Minibinder design against an IS200-like transposase domain

The target is a bacterial protein containing a transposase IS200-like domain. The site lies mainly on two helical stretches. One presents target residues A33, Y34, Q37 and V38, and the other presents N74, I77, S78, I81, K82 and E85, giving a surface that mixes nonpolar side chains with hydrogen-bonding and charged groups.

Target sequence: MPQSLAKVYLHIVFSTKNRVPVIPEEFRPKAQAYFIQVGASLGSFTEVIFMMPDHINWLCALPRTITIADLVKNIKISSSIKYKELIHHNFEWQKGYGAFSVSQSKLEIVKKYIQNQPEHHRKIDFQTEYRRFLEEYQTEYDEKYVWD

The starting binder has 94 residues: MKIEIIIYASEDSAIPDPDEEAIKLNAEIFLDGEVLIPPFAYFIPKSKKKNLKAAVLKLAEKIAEALADDYGDDAEYFLRDPDDGSLVRLEVAQ

Folding the sequences together gives this model.
Amino acid sequence: MPQSLAKVYLHIVFSTKNRVPVIPEEFRPKAQAYFIQVGASLGSFTEVIFMMPDHINWLCALPRTITIADLVKNIKISSSIKYKELIHHNFEWQKGYGAFSVSQSKLEIVKKYIQNQPEHHRKIDFQTEYRRFLEEYQTEYDEKYVWD
Amino acid sequence: MKIEIIIYASEDSAIPDPDEEAIKLNAEIFLDGEVLIPPFAYFIPKSKKKNLKAAVLKLAEKIAEALADDYGDDAEYFLRDPDDGSLVRLEVAQ
Repeated sequence: MPQSLAKVYLHIVFSTKNRVPVIPEEFRPKAQAYFIQVGASLGSFTEVIFMMPDHINWLCALPRTITIADLVKNIKISSSIKYKELIHHNFEWQKGYGAFSVSQSKLEIVKKYIQNQPEHHRKIDFQTEYRRFLEEYQTEYDEKYVWD
Repeated sequence: MKIEIIIYASEDSAIPDPDEEAIKLNAEIFLDGEVLIPPFAYFIPKSKKKNLKAAVLKLAEKIAEALADDYGDDAEYFLRDPDDGSLVRLEVAQ
């Protein structure tokens, strides 16, 4: 059989609906473990994840077999249903997301950034951080819709 | 429009705290016979195996509620039994 090899790392970022801080610290380990397990079932191995009260940073491998859109849609559906049960019946994710490629050489830097999310967000909010990502990746966006 | 939800269990998997083992449910969603959402996993505690039919129906209702945000009264929502093809109409609160 032929062997097709790919290593595609993504830093995926999205918030709760309207950035409502509904993810309590006490549920973070359980919520993160569930998210990792669903990702694995879709073929996406998690390098690191951190859930802030109002958003998620997820560093993962994109499998060859699905699109970014399918990966994110499926994990949002499964986790949203679970988190309404586990956390709060009004839990919802935003509809959009950001997905940013990460080279192997930058992998450890991004891991450390994600692991330090609580300290980082004592200084800046999610919106400021996300705009910095969009600028760094030279991603055009409409301010009116970027948070939808 | 008709939205059909198909759910079937696969091999046991460990789930996160506090459950010891899990059942992996696979859900796929069709709109008018075409794939709308390809299969995705949802994990439930293994203790739910004795009541699997009820757990499947509960998941289907939650999926339909989530989809109703986009499709509302324009769609009818059904759970399709993967073995015999029978349909259960799902009621979605608006």

Every structure and outcome described here is computed, and no binding has been measured.

In the starting model, the binder's fifth strand lies across the site. Its F40, Y42 and F43 side chains rest on the target helices, while the backbone of A41 and F43 hydrogen-bonds to target side chains. A14 and P16 on the second strand meet the target around A33, Y34 and Q37, and L59 and K62 on the second helix cover target I81. All changes are in the binder, and each mutant is made from and compared with the incumbent, the best design up to that point.

Mutant 1. A41P increases predicted affinity. Alanine at this fifth-strand position offers a backbone hydrogen bond to target S78. Proline keeps that bond and adds contact with target L42, and the binder shifts so that its F40 also reaches target I81. Proline has no backbone NH but can still accept a hydrogen bond through its carbonyl, so its ring plausibly adds nonpolar surface and rigidity at little cost. The mutant becomes the incumbent.

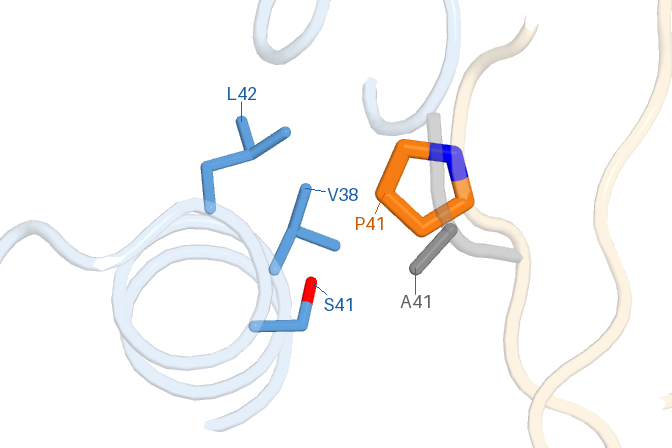
A41P beside target V38, S41 and L42, with the old side chain in gray, the new one in orange and target residues in blue. Only one of the repeated predictions is pictured each time, with dashes for its possible hydrogen bonds; only those that persist from model to model count as bonds in the text.

Mutant 2. F40Y+Y42S+K62Y scores far below the incumbent. The model no longer places the binder with confidence, so the new contacts cannot be read. Before the changes, F40 lies against target N74, I77, S78 and I81, Y42 covers target I81 and K82 and hydrogen-bonds to target E85, and K62 touches target I81 and pairs with the same glutamate. Removing the ring at 42 is a plausible cause, but the added hydroxyl at 40 or the bulk at 62 could also contribute. None of the three is kept.

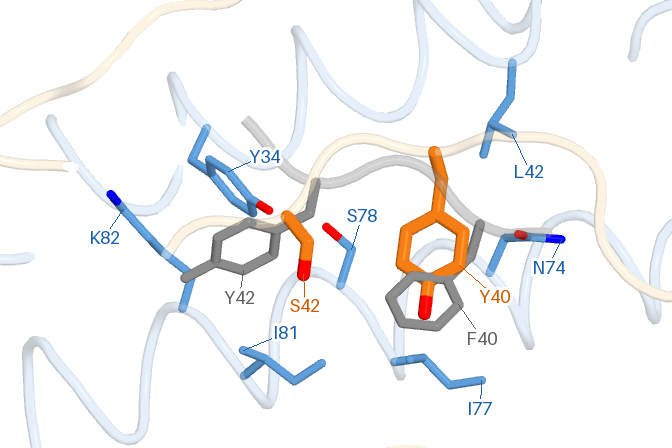
F40Y and Y42S, shown with target Y34, L42, N74, I77, S78, I81 and K82.

Mutant 3. Y42H is predicted to be deleterious. Histidine stays against target I81 and K82, but trades tyrosine's hydrogen bond to target E85 for bonds to target Y34 and S78. Binder F40 loses target I81 and binder F43 loses target S41, although binder I37 and P41 gain contacts. The new hydrogen bonds do not rescue the design, which suggests that this spot prefers the larger, less polar tyrosine ring. Y42 stays.

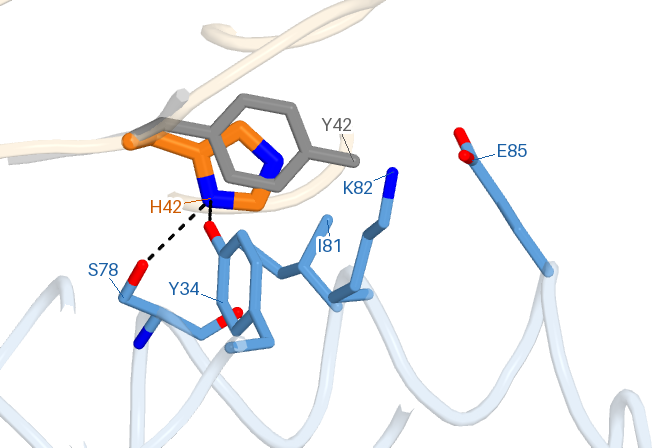
Y42H among target Y34, S78, I81, K82 and E85.

Mutant 4. With P39N, predicted affinity increases. The proline, in the loop leading into the fifth strand, only grazes target N74, whereas asparagine hydrogen-bonds to the backbone of target S41. Binder P41, Y42 and L59 gain contact with target S41, Y34 and I81, respectively, while binder F40 loses target N74 and I81 and the salt bridge from binder K62 to target E85 opens. A short amide suits an exposed backbone group and may anchor this end of the strand. N39 is carried forward.

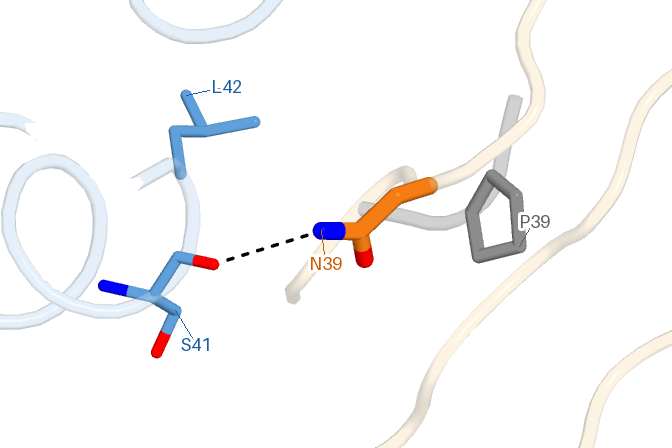
P39N near target S41 and L42, with the old binder overlaid on the new pose.

Mutant 5. A22S is predicted to be neutral. Neither alanine nor serine at this third-strand position makes a lasting contact with the target, so the added hydroxyl has no partner there. Binder Y42 regains its hydrogen bond to target E85, with no evident benefit. The incumbent is retained.

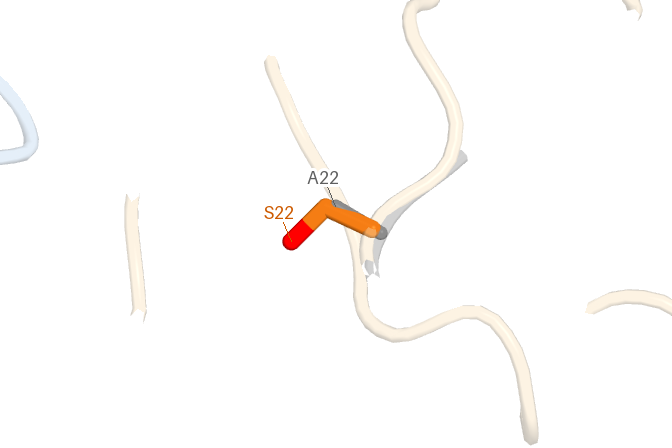
A22S, with no target residue near enough to be drawn.

Mutant 6. P16I+D17Y+K62E scores above the incumbent. Isoleucine at 16, on the second strand, rests on target Q37 as proline did. In the following loop, D17 gives up a salt bridge with target K30, and the tyrosine instead lies against target K30 and Y34. Glutamate at 62 touches target I81 just as lysine did. The clearest difference is the exchange of an exposed ion pair for aromatic packing, which could bury more surface, but this mutant cannot apportion the gain. All three changes enter the incumbent.

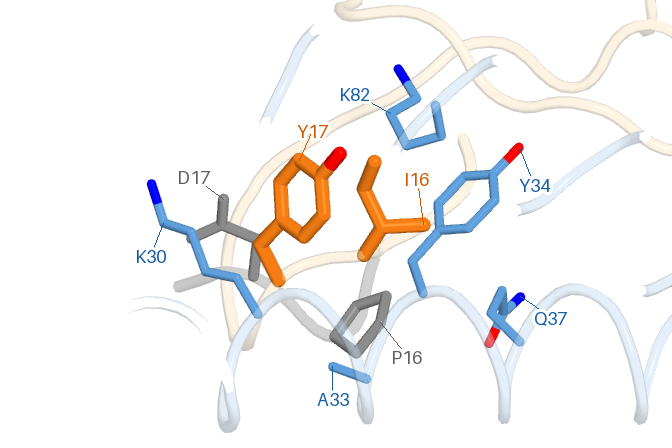
D17Y and P16I, shown with target K30, A33, Y34, Q37 and K82.

Mutant 7. A93K leaves predicted affinity essentially unchanged. The position is in the binder's C-terminal tail, and neither side chain engages the target consistently. A charge away from the interface appears to matter little, and the alanine remains.

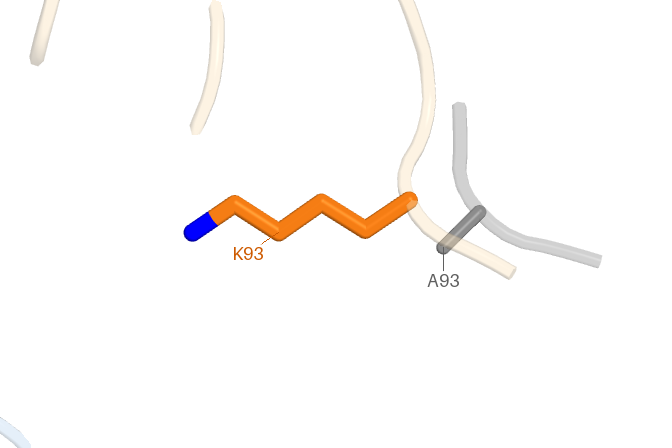
A93K, which has no target residue close enough to show.

Mutant 8. E62K, a return to the original residue, scores level with the incumbent. Both side chains lie on target I81, presumably through their methylene groups, so the sign of the charge seems unimportant. Binder Y17 picks up target A33 and binder E20 pairs with target K30, without a net gain. The reversion suggests that the benefit in mutant 6 comes from position 16, position 17 or both. E62 is kept.

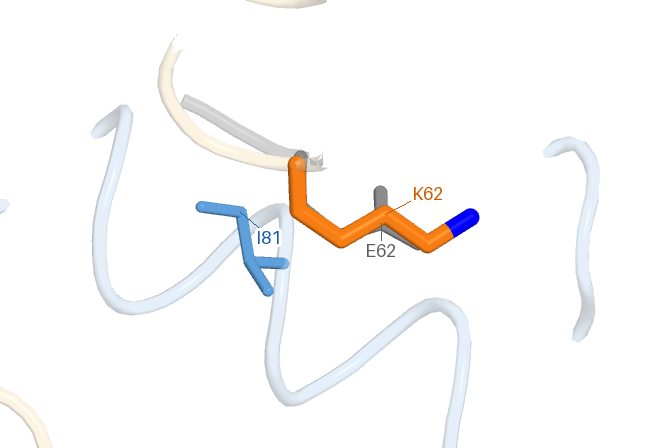
E62K next to target I81.

Mutant 9. For I63W, predicted affinity decreases sharply. Isoleucine on the binder's second helix makes only marginal contact with target I81. Tryptophan reaches target I77, and binder F40 regains target N74, so the contacts alone do not explain the loss. One possibility is that the large indole disturbs how this helix sits against the rest of the binder. The change is discarded.

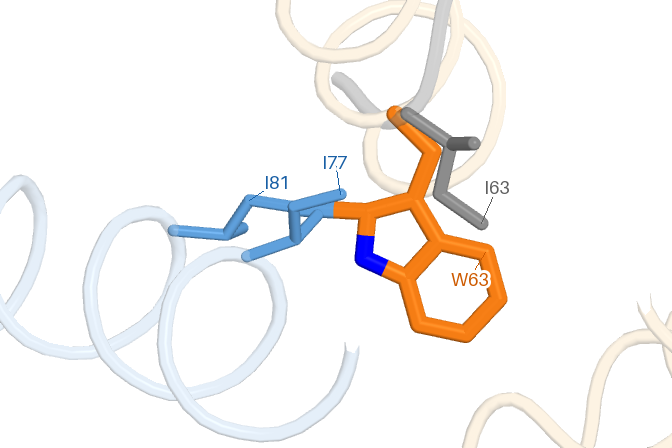
I63W with target I77 and I81.

Mutant 10. N39V scores below the incumbent. Valine cannot make asparagine's side-chain hydrogen bond to the backbone of target S41, and its own backbone bonds to target N74 instead. Binder I16 loses target Q37, while binder Y42 bonds to target E85 and binder F43 touches target S41. Since asparagine outperforms both proline and valine, its polar link to the target backbone is the likely advantage. N39 is retained.

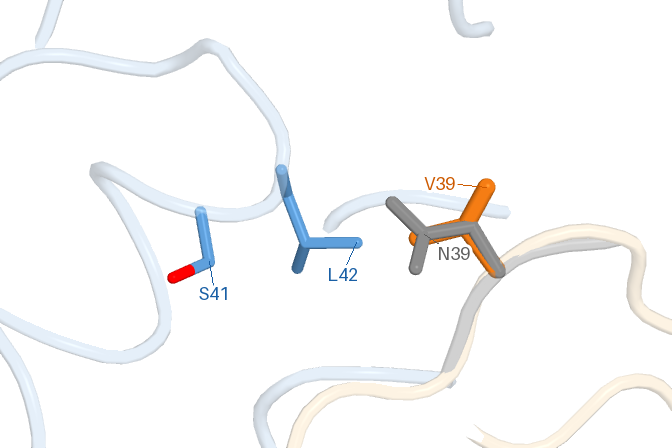
N39V beside target S41 and L42.

Mutant 11. The prediction for I16H is neutral. Histidine only brushes target Q37, where isoleucine sits against it, but binder I15 takes up contact with that glutamine. Binder Y17 also reaches target K82, and binder F43 reaches target S41. These neighbors may make up for the loss, so isoleucine does not seem essential at 16, though it stays in the incumbent.

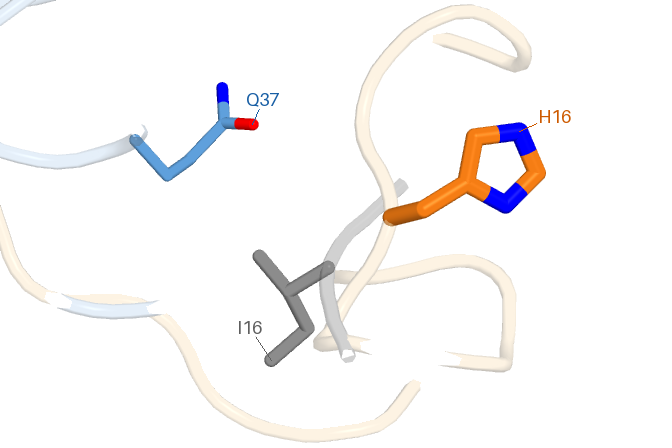
I16H next to target Q37.

Mutant 12. A14I is predicted to be beneficial. By this stage the second-strand alanine has no persistent target contact, and the longer isoleucine reaches target Q37. Binder I16 gains target A33, while binder Y17 leaves target K30. A branched aliphatic side chain can cover the methylene groups of a glutamine, and it also favors strand conformation, so either effect may help. This mutant is the new incumbent.

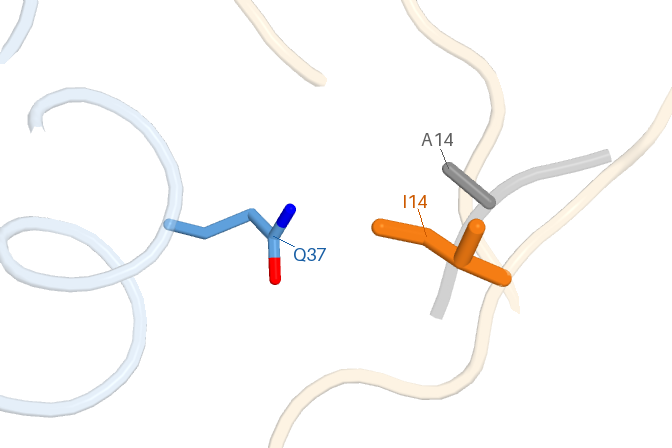
A14I beside target Q37.

Mutant 13. K58N scores about the same as the incumbent. The lysine, on the second helix, is only just within reach of target E85, and the shorter asparagine makes no regular target contact. So slight an encounter between opposite charges apparently contributes little. K58 remains.

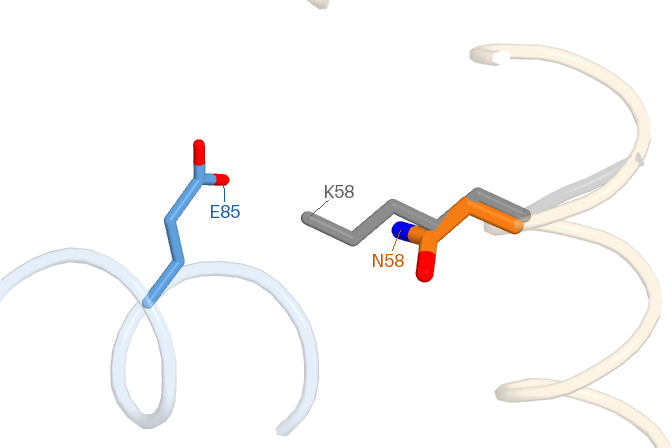
K58N near target E85.

Mutant 14. D70N has no appreciable effect on predicted affinity. The aspartate on the second helix, paired with target K95 in the starting model, forms a salt bridge with target K73 in the incumbent. Asparagine loses it and finds no stable replacement. An ion pair at the rim may be worth little because water competes for both charges. The change is not adopted.

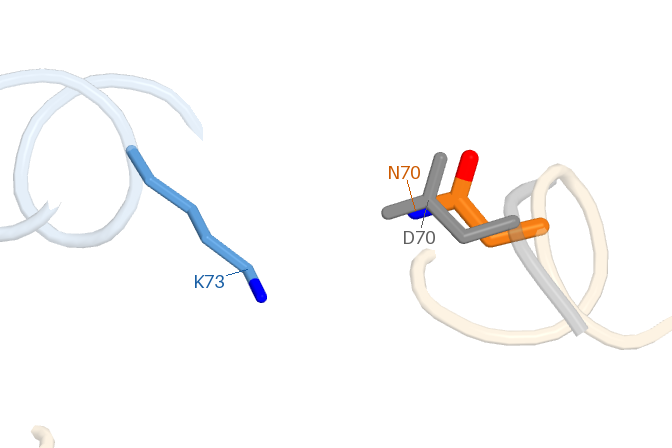
D70N near target K73.

Mutant 15. P18D is neutral in the prediction. This loop proline skims target K30, and aspartate settles on no target partner despite the nearby positive charge. Binder Y17 returns to target K30 without improving the outcome. The incumbent stands.

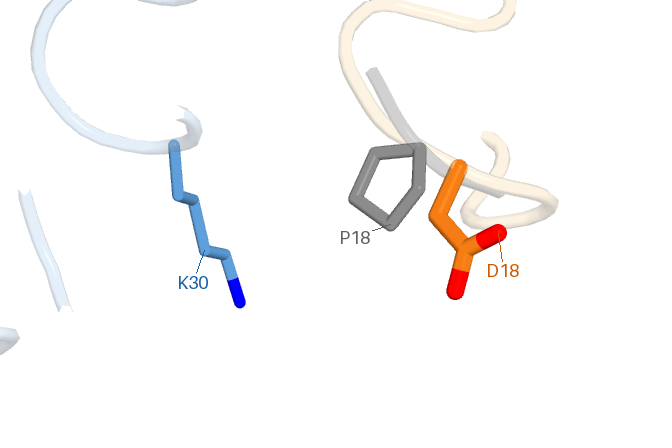
P18D near target K30.

Mutant 16. Predicted affinity decreases with Y17D+N39H+P41A. Tyrosine at 17 covers target P29 and A33, whereas aspartate hardly reaches target K30. Histidine at 39 loses the bond to the backbone of target S41 and only grazes target L42 and N74. Alanine at 41 keeps the backbone bond to target S78 but gives up proline's contact with target S41 and L42. These losses agree with mutants 1, 4, 6 and 10, although their separate costs are unknown. All three changes are dropped.

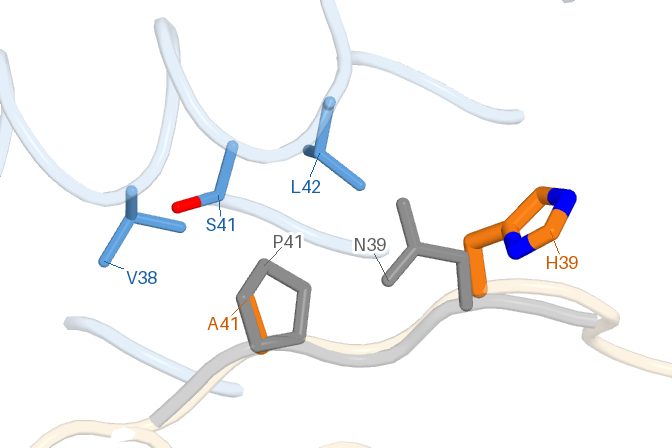
P41A and N39H, shown with target V38, S41 and L42.

Mutant 17. Y42V is predicted to be strongly deleterious. Tyrosine spans target Y34, I81 and K82, linking the two helices, and with valine the model finds no reliable binding arrangement. Hydrophobic character alone is apparently insufficient. The smaller loss with histidine suggests that a ring's reach and flat face matter, and the loss of that ring could also account for mutant 2. Y42 is kept.

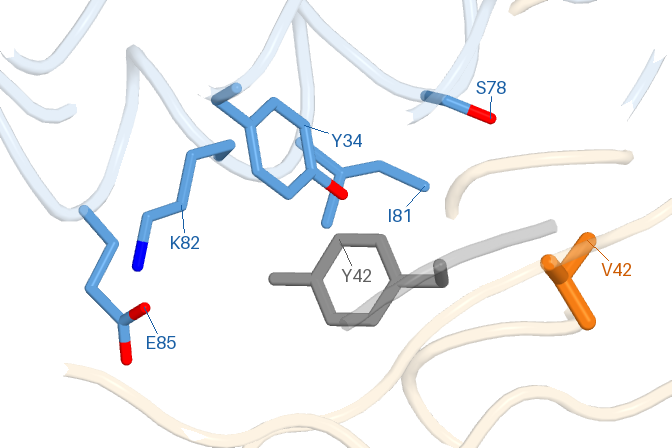
Y42V among target Y34, S78, I81, K82 and E85.

The best design is mutant 12, which carries A14I+P16I+D17Y+P39N+A41P+K62E. It scores far above the starting binder, and its interface is predicted with confidence.

Final sequence: MKIEIIIYASEDSIIIYPDEEAIKLNAEIFLDGEVLIPNFPYFIPKSKKKNLKAAVLKLAEEIAEALADDYGDDAEYFLRDPDDGSLVRLEVAQ

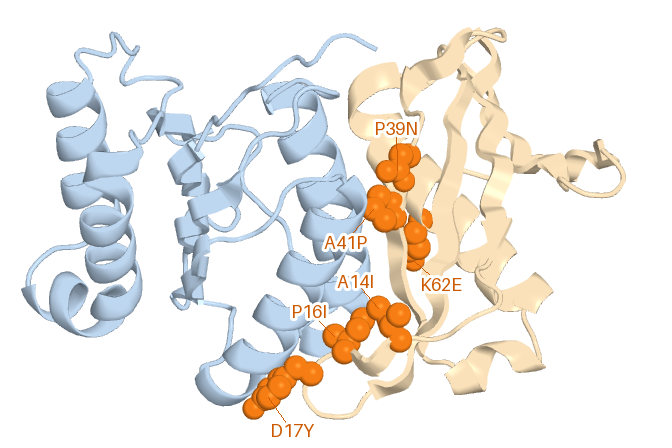
The final complex, with the target in pale blue, the binder in pale orange and the side chains that differ from the start as orange spheres.

The predictions favor an interface built on binder positions 39 to 43. Position 39 does best with asparagine bonded to the backbone of target S41, position 41 with proline against target S41 and L42, and position 42 with tyrosine across target Y34, I81 and K82. On either side, F40 covers target I77 and S78, and F43 lies on target Y34, Q37 and V38 while its backbone bonds to target Y34 and K82. Both phenylalanines persist from the start, though neither is tested alone.

A second patch favors isoleucine at binder position 14 against target Q37. It is supported by I16, where histidine is also tolerated, and by Y17 over target P29 and A33, whose individual contribution is unresolved. On the binder's second helix, L59 and E62 cover target I81 and A66 meets target I77.

The models give little reason to pursue peripheral charge, since changes at binder positions 18, 58, 62, 70 and 93 that add, remove or reverse one are neutral. They argue against a smaller side chain at 42, giving up the hydrogen bond at 39, and tryptophan at 63.